# Antibody design against a DUF6455 protein from Filomicrobium

The target was a DUF6455 domain-containing protein from Filomicrobium, and the sequence used may be just one domain of it. The site was mostly helical, comprising the arginine-rich N-terminal stretch and a leucine-bearing patch further along the chain.

Target sequence: MDWPRFRHVERQARRLSDMIEKLDVDTLSLIRLRQGNAYAEARTKCLHCTNAAECLEWLENWPHGGEPAAFCPIISLLESCRRSSKTASNAPL

Starting antibody Fv: VH: EVQLVESGGGLVKPGGSLKLSCAASGFTSPPYFNSWVRQSPEKRLEWVAEVSILFGRKYYPDTLTGRFTISRDNAKNTLYLEMTSLRSEDTAMYYCASEILETEYWGQGTLVTVSA VL: DIVMTQSPSSLAVSVGEKVTMSCRSSQSLYSPYSNRNELAWFQQKPGQSPKMLIYWASTRASGVPDRFTGSGSGTDFTLTISSVQAEDLAVYYCKQMLNPPTFGGGTKLEIK

Here is the predicted structure of the unmutated complex.
């Protein structure tokens, strides 16, 4: 077993799940978007993300850590499925 | 605050069995991993079992093959270690641990003594 | 298994002094997946369970005082206490998390 790879995958999956919960993302909307392709792409981006330390800091400081736009490569996708902002887009203008 | 409380330790004869429990409370984020670590009377620390929370995968050192089983009841937030065929060298303080956001939190331990 | 060797086995210092202690691994602890050295330091005070001080070789866990500093990479790691306090009396352990975890034998810090 490739232990370092296995642990990396598990930690990344947990951080993504934490982000979804903290941002109040509608999980059903997220996993259904583009027939599941959006969620699959998000998992891949998080797996290769180089900003894990910033992500951990934000999660640890929740709810006082501000917005994750500075570090999270999937923030636009997550924001589009937030329950608090589903009618207002976070997409760039 | 994160609290982990172990129980189920005690005195047992060689060849006997014990089931340890660890009740967890107070986390603001879900744990990544739960594990058992033991500390011998000589103060040597040894990892003895781990379970990943999201995927449910279980891991053990080869030296404990077939004797220890880790499990978790997610509804009760309770971790277990079932130990069988106990030997005197299994005498130790047994700690449960939870990894949460890369930080490891430990309980206070439960003592297992294996003696004739 | 990755063997972890700590030195010294014990030392004694006065309050306010600087302390360094060493942890050496039998192979590199660098992970190409995390881009971190998978090394942690733990403090075990008398009668207590271990508490994590440092992860990723140099990142302090939440609530850990600034006087604790982890450094090093690859196979050689150091824990430094810049100004020892009376409450720092403990055994300090390093732990590798690159492979199935293993611990060093500990360094006992005593206060003169």
């Amino acid at each position: 077993m490739d232990w370092p790879r296995f642990r990396h995958v598990e930690r990344q999956a947990r951080r993504l799940s934490d982000m979804i919960e903290k941002l109040d993302v509608d999980t059903l909307s997220l996993i259904r978007l583009r027939q599941g392709n959006a969620y699959a792409e998000a998992r891949t981006k998080c797996l290769h993300c180089t900003n894990a330390a910033e992500c951990l800091e934000w999660l640890e400081n929740w709810p006082h850590g501000g917005e994750p736009a500075a570090f999270c490569p999937i923030i636009s996708l997550l924001e589009s499925c937030r329950r608090s902002s589903k009618t207002a887009s976070n997409a760039p203008l | 605050e994160v609290q982990l409380v172990e129980s189920g330790g005690g005195l047992v004869k060689p060849g006997g069995s014990l089931k340890l429990s660890c009740a967890a409370s107070g986390f603001t984020s879900p744990p990544y991993f739960n594990s058992w670590v033991r500390q011998s009377p000589e103060k040597r620390l040894e990892w003895v079992a781990e379970v990943s929370i999201l995927f449910g995968r279980k891991y053990y050192p080869d030296t404990l093959t077939g004797r220890f089983t880790i499990s978790r009841d997610n509804a009760k937030n309770t971790l277990y270690l079932e130990m069988t065929s106990l030997r005197s060298e299994d005498t130790a303080m047994y700690y449960c641990a939870s990894e949460i956001l890369e930080t490891e939190y430990w309980g206070q331990g439960t003592l297992v003594t294996v003696s004739a | 298994d990755i063997v972890m060797t700590q030195s010294p086995s014990s030392l004694a210092v006065s309050v306010g002094e600087k302390v360094t202690m060493s942890c050496r691994s039998s192979q590199s602890l660098y992970s190409p997946y995390s881009n971190r050295n998978e090394l942690a330091w733990f403090q075990q005070k008398p009668g207590q369970s271990p508490k994590m001080l440092i992860y990723w070789a140099s990142t302090r866990a939440s609530g850990v005082p600034d006087r604790f500093t982890g450094s090093g990479s690859g196979t050689d790691f150091t824990l430094t206490i810049s100004s020892v306090q009376a409450e720092d009396l403990a055994v300090y352990y390093c732990k590798q998390m690159l492979n199935p975890p293993t611990f060093g034998g500990g360094t006992k810090l005593e206060i003169k």

All structures and outcomes came from computation, not experiment. Numbering runs sequentially along each chain. Antibody residues are marked heavy or light, and all others belong to the target.

## Trial 1

The swaps light S31D and light M97D ranked lower than the starting design. The original side chains had only grazed the target, light Ser31 at Pro4 and light Met97 at Trp3 and Arg7. The variant could not be placed reliably, so the cause was unclear, although bringing charges against proline and tryptophan may have been costly.

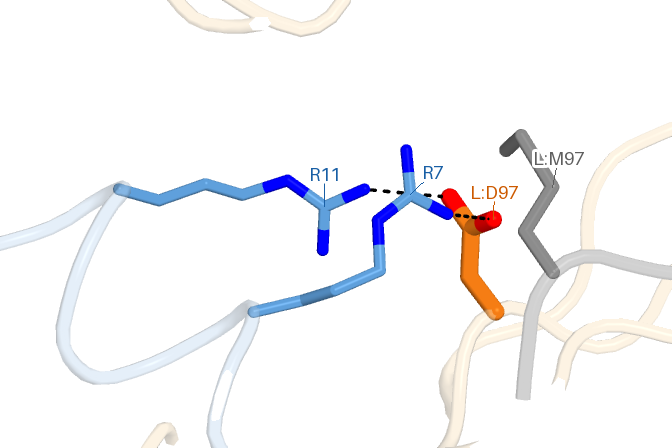
Light M97D with target Arg7 and Arg11, showing the old side chain in gray, the new one in orange and the target's residues in blue. Throughout, dashed lines are the polar contacts of just the one model drawn; the discussion ignores those that don't recur across predictions.

## Trial 2

Heavy T28N with light S31N strengthened the modelled interaction, and both were kept. Heavy Asn28 preserved the backbone hydrogen bond to Lys22. Light Asn31 lay against Pro4 and hydrogen-bonded to its backbone, while light Pro101 picked up Trp3. An amide's longer reach plausibly helped where serine had fallen short, but neither swap was tested alone.

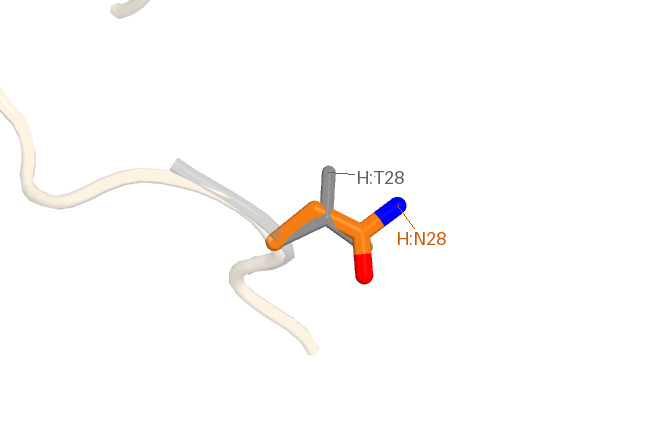
Heavy T28N, with no target residue near enough to be drawn.

## Trial 3

Light Y33D was expected to reduce affinity sharply relative to the best design so far. Light Tyr33 had rested against Pro4, Arg5 and His8, with hydrogen bonds to Asp2 and His8. No dependable pose emerged for the variant. Aspartate probably could not replace the ring's broad surface, and it may have repelled Asp2.

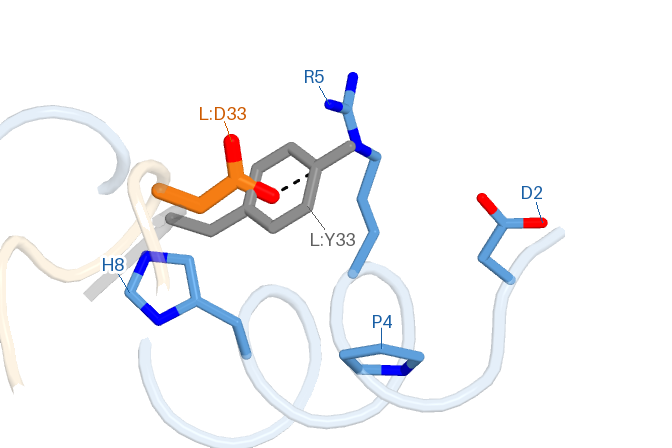
Light Y33D with target Asp2, Pro4, Arg5 and His8.

## Trial 4

Heavy Y59I ranked higher and was carried forward. The tyrosine in CDR-H2 had covered Met1, Trp3 and Phe6 and hydrogen-bonded to Glu10, whereas isoleucine retained only Trp3. Framework residue heavy Trp47 also left Trp3. Elsewhere, heavy Ser29 gained a hydrogen bond to Asp18, and light Glu38 formed a salt bridge with Arg11. The smaller side chain may have let the whole interface settle differently.

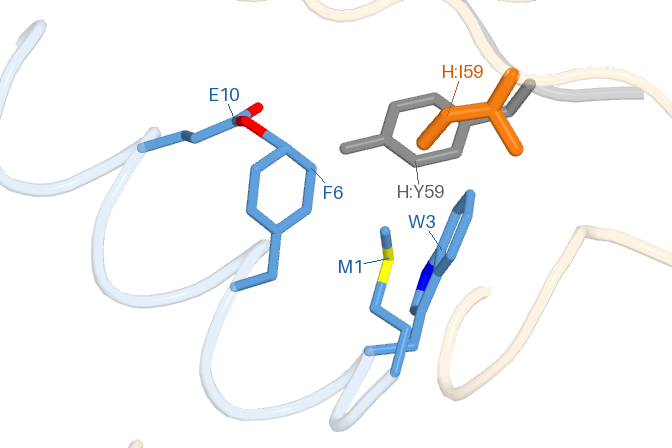
Heavy Y59I with target Met1, Trp3, Phe6 and Glu10.

## Trial 5

Light Y33D, tried again on the updated design, made the modelled interaction much weaker. The aspartate touched only His8, giving up the tyrosine's hydrogen bonds and its packing with Asp2, Pro4 and Arg5. Nearby, light Asn31 lost its hold on Pro4, suggesting that the ring helped seat CDR-L1 as a whole.

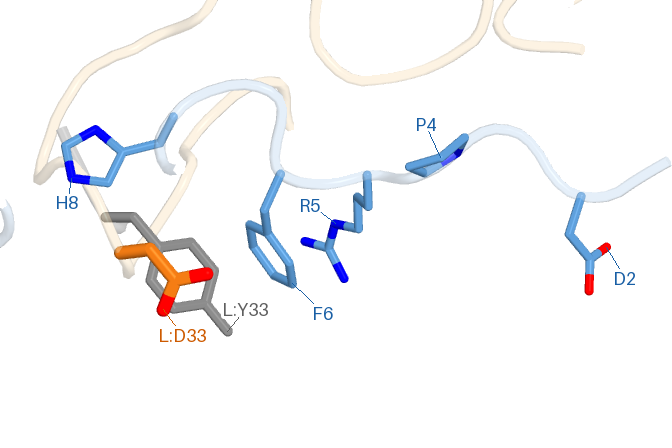
Light Y33D with target Asp2, Pro4, Arg5, Phe6 and His8.

## Trial 6

Heavy P31W was expected to reduce affinity. The proline's backbone had hydrogen-bonded to Arg14, but the tryptophan found no lasting contact. Heavy Asn28 and heavy Ser29 also lost their bonds to the Asp18 and Lys22 patch. In this setting, removing the rigid proline may have shifted CDR-H1.

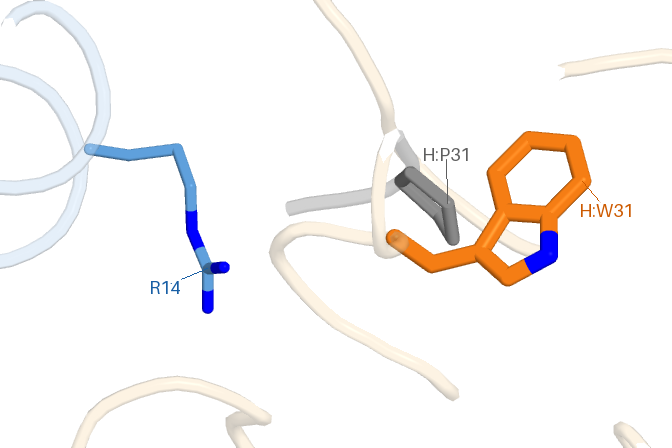
Heavy P31W with target Arg14.

## Trial 7

Together, heavy S29W, heavy I59V and light N31I ranked below the best design so far. Heavy Trp29 traded hydrogen bonds to Asp18 and Lys22 for packing against those residues and Leu59. Heavy Val59 still met Trp3, but light Ile31 let go of Pro4. Heavy Asn28 lost Lys22, and light Tyr33 lost Pro4 and its bond to Asp2. New hydrogen bonds from heavy Pro30 and heavy Tyr32 apparently did not compensate, though no single swap could be blamed.

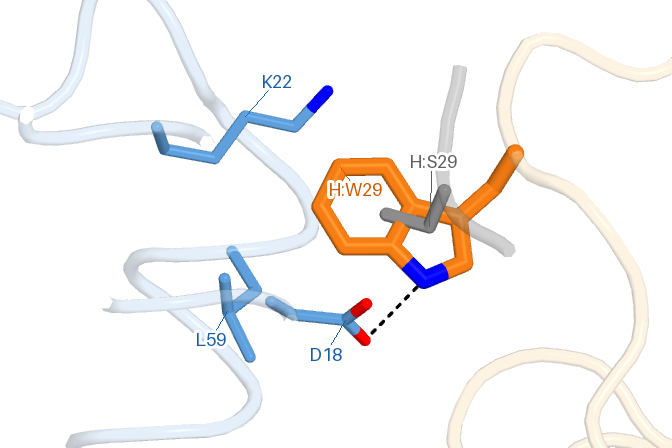
Heavy S29W with target Asp18, Lys22 and Leu59.

## Trial 8

With heavy L54Q, heavy E99W and light L98V, the modelled interaction became far weaker, and the pose was uncertain. Heavy Leu54 had touched Ala13, light Leu98 had touched Pro4, and heavy Glu99 had formed salt bridges with Arg7 and Arg11. Replacing that acid with a bulky neutral ring was a plausible cause, but the swaps were not separated.

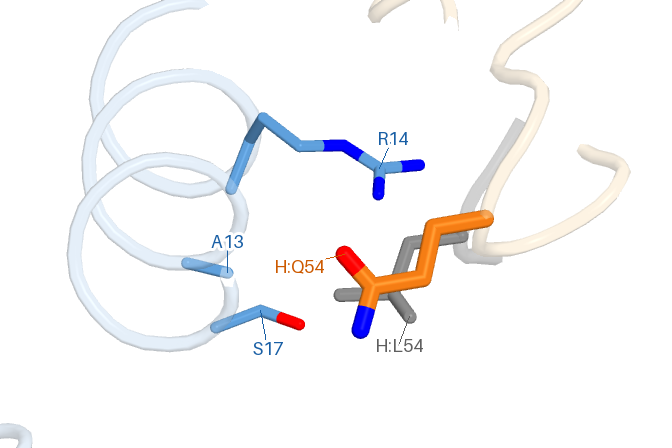
Heavy L54Q with target Ala13, Arg14 and Ser17.

## Trial 9

Heavy P31W, heavy I53S and heavy F55R were expected to enhance affinity, and all three were adopted. Heavy Ile53 had only brushed Arg14, while serine packed against it and made a backbone hydrogen bond to Glu10. Heavy Arg55 replaced the phenylalanine's packing against Glu10 with a backbone hydrogen bond. Its positive charge may have suited that acidic spot, although no salt bridge appeared. Heavy Phe33 added contact with Phe6, heavy Ser52 with Glu10, and light Trp56 with Ala52.

Heavy Trp31 merely skimmed Arg14, and that swap had ranked lower alone. The CDR-H2 pair was therefore the likelier source of the gain.

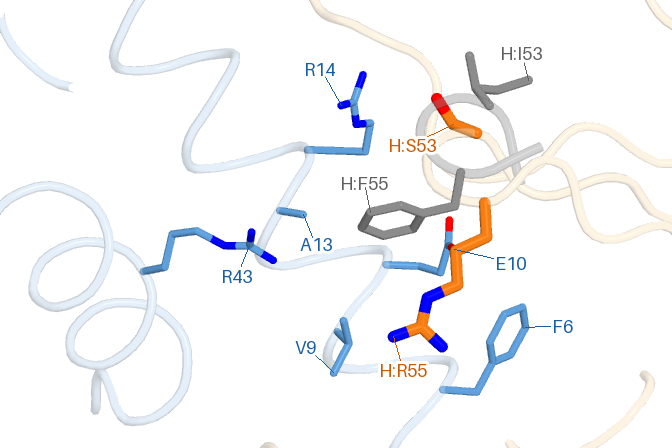
Heavy F55R and heavy I53S with target Phe6, Val9, Glu10, Ala13 and Arg14.

## Trial 10

Heavy Y32F ranked far lower than the best design so far. The tyrosine had lain against Arg11 and Arg14, but phenylalanine made only marginal contact with Arg14. The missing hydroxyl may have helped position the ring among these polar groups. It had shown no hydrogen bond to the target in this design, so the contacts only partly explained the drop.

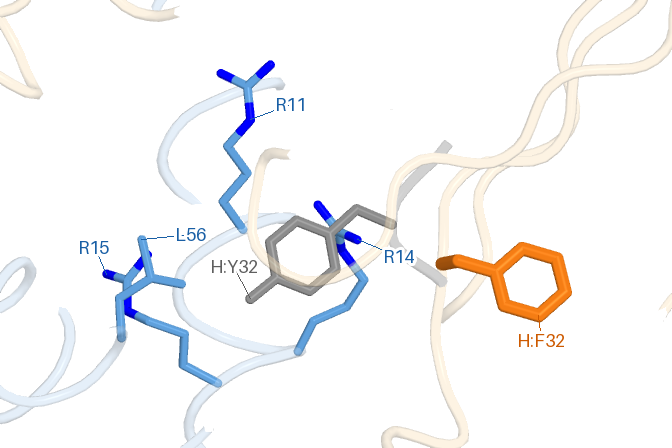
Heavy Y32F with target Arg11, Arg14, Arg15 and Leu56.

## Trial 11

Light L98S weakened the modelled interaction. The leucine in CDR-L3 had packed against Pro4 and made a backbone hydrogen bond to Arg7. Serine instead touched and hydrogen-bonded to Arg5, while heavy Ser52 lost its bond to Glu10. The new polar contact seemed a poor exchange for leucine's fit against the proline.

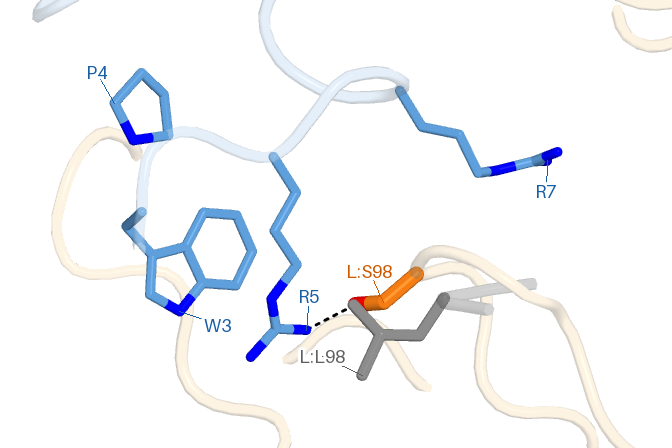
Light L98S with target Trp3, Pro4, Arg5 and Arg7.

## Trial 12

Heavy S52K was expected to reduce affinity greatly. The serine had nestled against Phe6 and Glu10, hydrogen-bonding to the latter. Lysine might in principle have paired with the glutamate, but the variant had no trustworthy pose. Its long side chain may have been crowded or repelled by nearby Arg7.

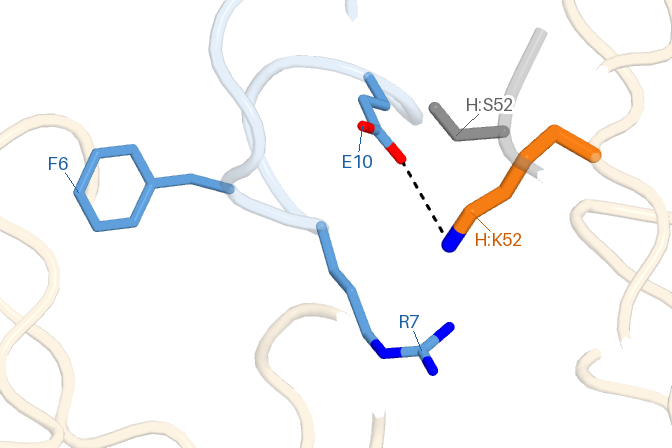
Heavy S52K with target Phe6, Arg7 and Glu10.

## Trial 13

The combination of heavy S29N, heavy Y32W and heavy F33E ranked much lower and could not be positioned with confidence. Heavy Ser29 had bonded to Asp18 and Lys22, heavy Tyr32 had met Arg11 and Arg14, and heavy Phe33 had spanned Phe6, Arg7, Glu10 and Arg11. Exchanging that last ring for an acid beside Glu10 may have hurt, though either other swap could have contributed.

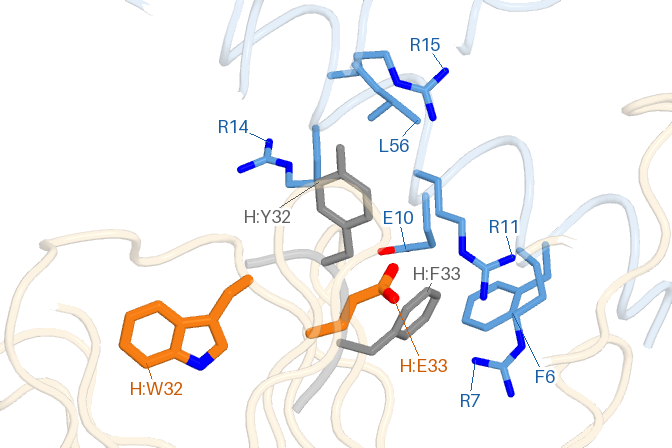
Heavy F33E and heavy Y32W, overlaid on the earlier design's pose, with target Phe6, Arg7, Glu10, Arg11 and Arg14.

## Trial 14

Light Y33V and light S34I left the modelled interaction much weaker. Light Ile34 touched His8, as the serine had, but light Val33 kept only packing with His8 from the tyrosine's wide footprint. Heavy Ser52 and heavy Ser53 also lost their bonds to Glu10. Gains elsewhere, including a salt bridge between heavy Glu99 and Arg7, did not offset this. As with aspartate, a short side chain seemed unable to stand in for light Tyr33.

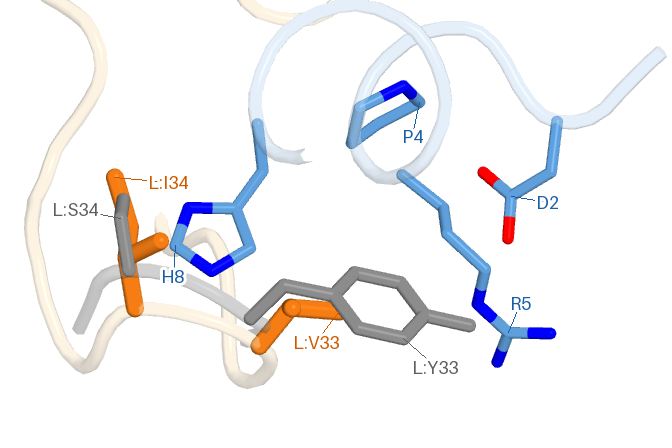
Light Y33V and light S34I with target Asp2, Pro4, Arg5 and His8.

## Trial 15

Heavy F33W, heavy S52N and heavy R57Y were expected to reduce affinity. Heavy Asn52 reproduced the serine's contacts, but heavy Trp33 no longer reached Arg11, and heavy Tyr57 kept Phe6 while losing Met1. CDR-H1 also gave up its bonds to Lys22 and the contact between heavy Pro30 and Asp18. The added bulk may have nudged the heavy chain out of place.

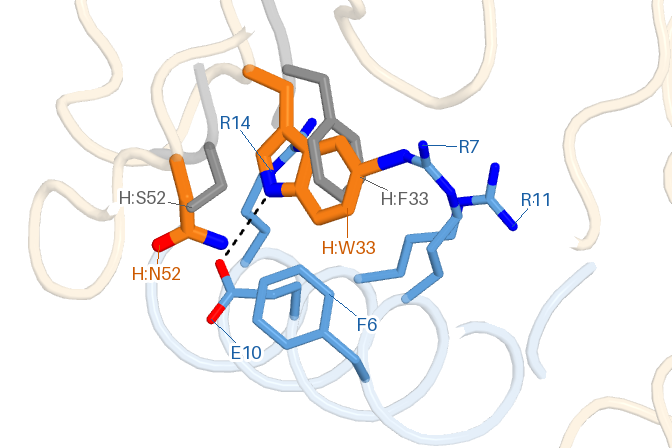
Heavy F33W and heavy S52N with target Phe6, Arg7, Glu10, Arg11 and Arg14.

## Trial 16

Heavy S53T ranked lower. Threonine kept the backbone hydrogen bond to Glu10 and added a side-chain one, but lost the packing with Arg14. Heavy Ser52 and heavy Arg55 lost their own bonds to Glu10, and light Trp56 left Ala52. The extra methyl group may have disturbed the loop's fit around the glutamate.

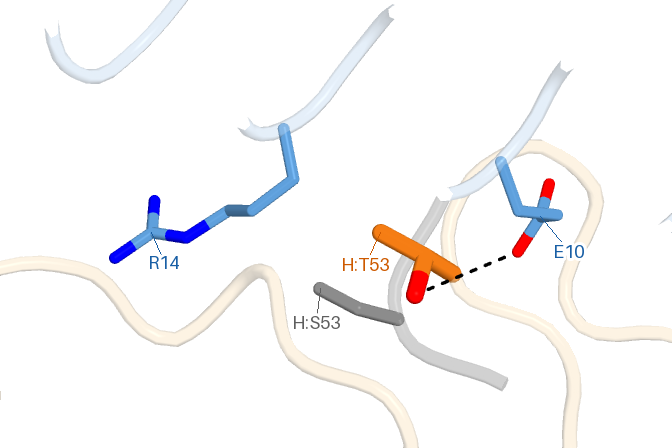
Heavy S53T with target Glu10 and Arg14.

## Trial 17

Heavy I59P, heavy L101G and light L98F made the modelled interaction far weaker, with no reliable pose. Heavy Ile59 had contacted Trp3 and Phe6, light Leu98 had met Pro4 and Arg7, and heavy Leu101 in CDR-H3 had covered Leu56, Leu59 and Glu60. Glycine removed that nonpolar cover, proline may have distorted the backbone, and phenylalanine may have been too large. Their separate effects remained unknown.

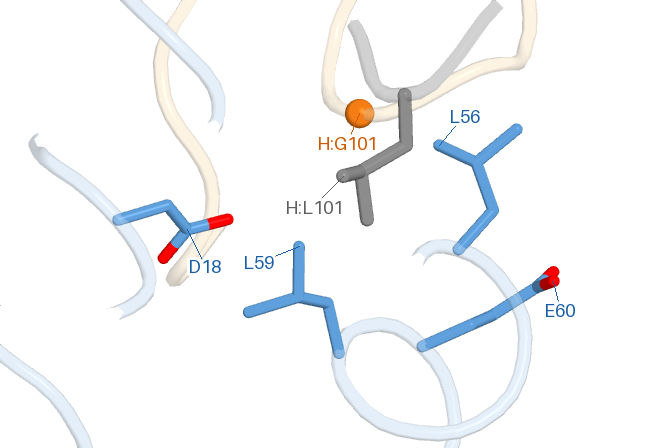
Heavy L101G, overlaid on the earlier design's pose, with target Asp18, Leu56, Leu59 and Glu60.

## The resulting design

The best design overall came from trial 9 and carried heavy T28N, P31W, I53S, F55R and Y59I, plus light S31N. It ranked far higher than the start, and its predicted interface was moderately confident.

Final sequence: VH: EVQLVESGGGLVKPGGSLKLSCAASGFNSPWYFNSWVRQSPEKRLEWVAEVSSLRGRKIYPDTLTGRFTISRDNAKNTLYLEMTSLRSEDTAMYYCASEILETEYWGQGTLVTVSA VL: DIVMTQSPSSLAVSVGEKVTMSCRSSQSLYNPYSNRNELAWFQQKPGQSPKMLIYWASTRASGVPDRFTGSGSGTDFTLTISSVQAEDLAVYYCKQMLNPPTFGGGTKLEIK

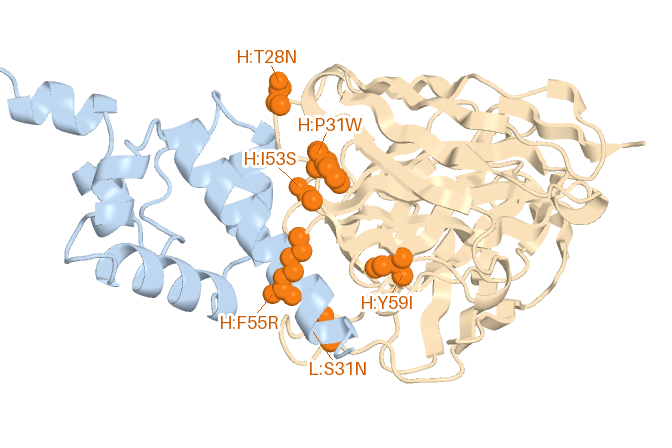
The final complex, with the target in pale blue, the binder in pale orange and side chains that differ from the start as orange spheres.

## What the target wants from a binder

The predictions favored aromatic rings along the N-terminal stretch: light Tyr33 over Asp2, Pro4, Arg5 and His8, heavy Tyr32 against Arg11 and Arg14, and heavy Phe33 between Phe6 and Arg11. Single swaps supported both tyrosines directly. Around Glu10, they favored small polar side chains at heavy 52 and 53, leaving room for the loop's backbone to hydrogen-bond.

Acids at heavy 50, 99 and 102 and light 38 paired with the arginines in the model, though none was tested alone. Aliphatic side chains suited the nonpolar spots, with heavy Ile59 at Trp3, light Leu98 at Pro4 and heavy Leu101 at Leu56 and Leu59. At the edges, the favored designs had hydrogen-bonding residues at heavy 29 and light 31.

The predictions argued against shortening light Tyr33, removing the hydroxyl of heavy Tyr32, placing lysine at heavy 52 or a branched side chain at heavy 53, and trading light Leu98 for serine. They also disfavored the added acids that were tried, despite the site's many arginines.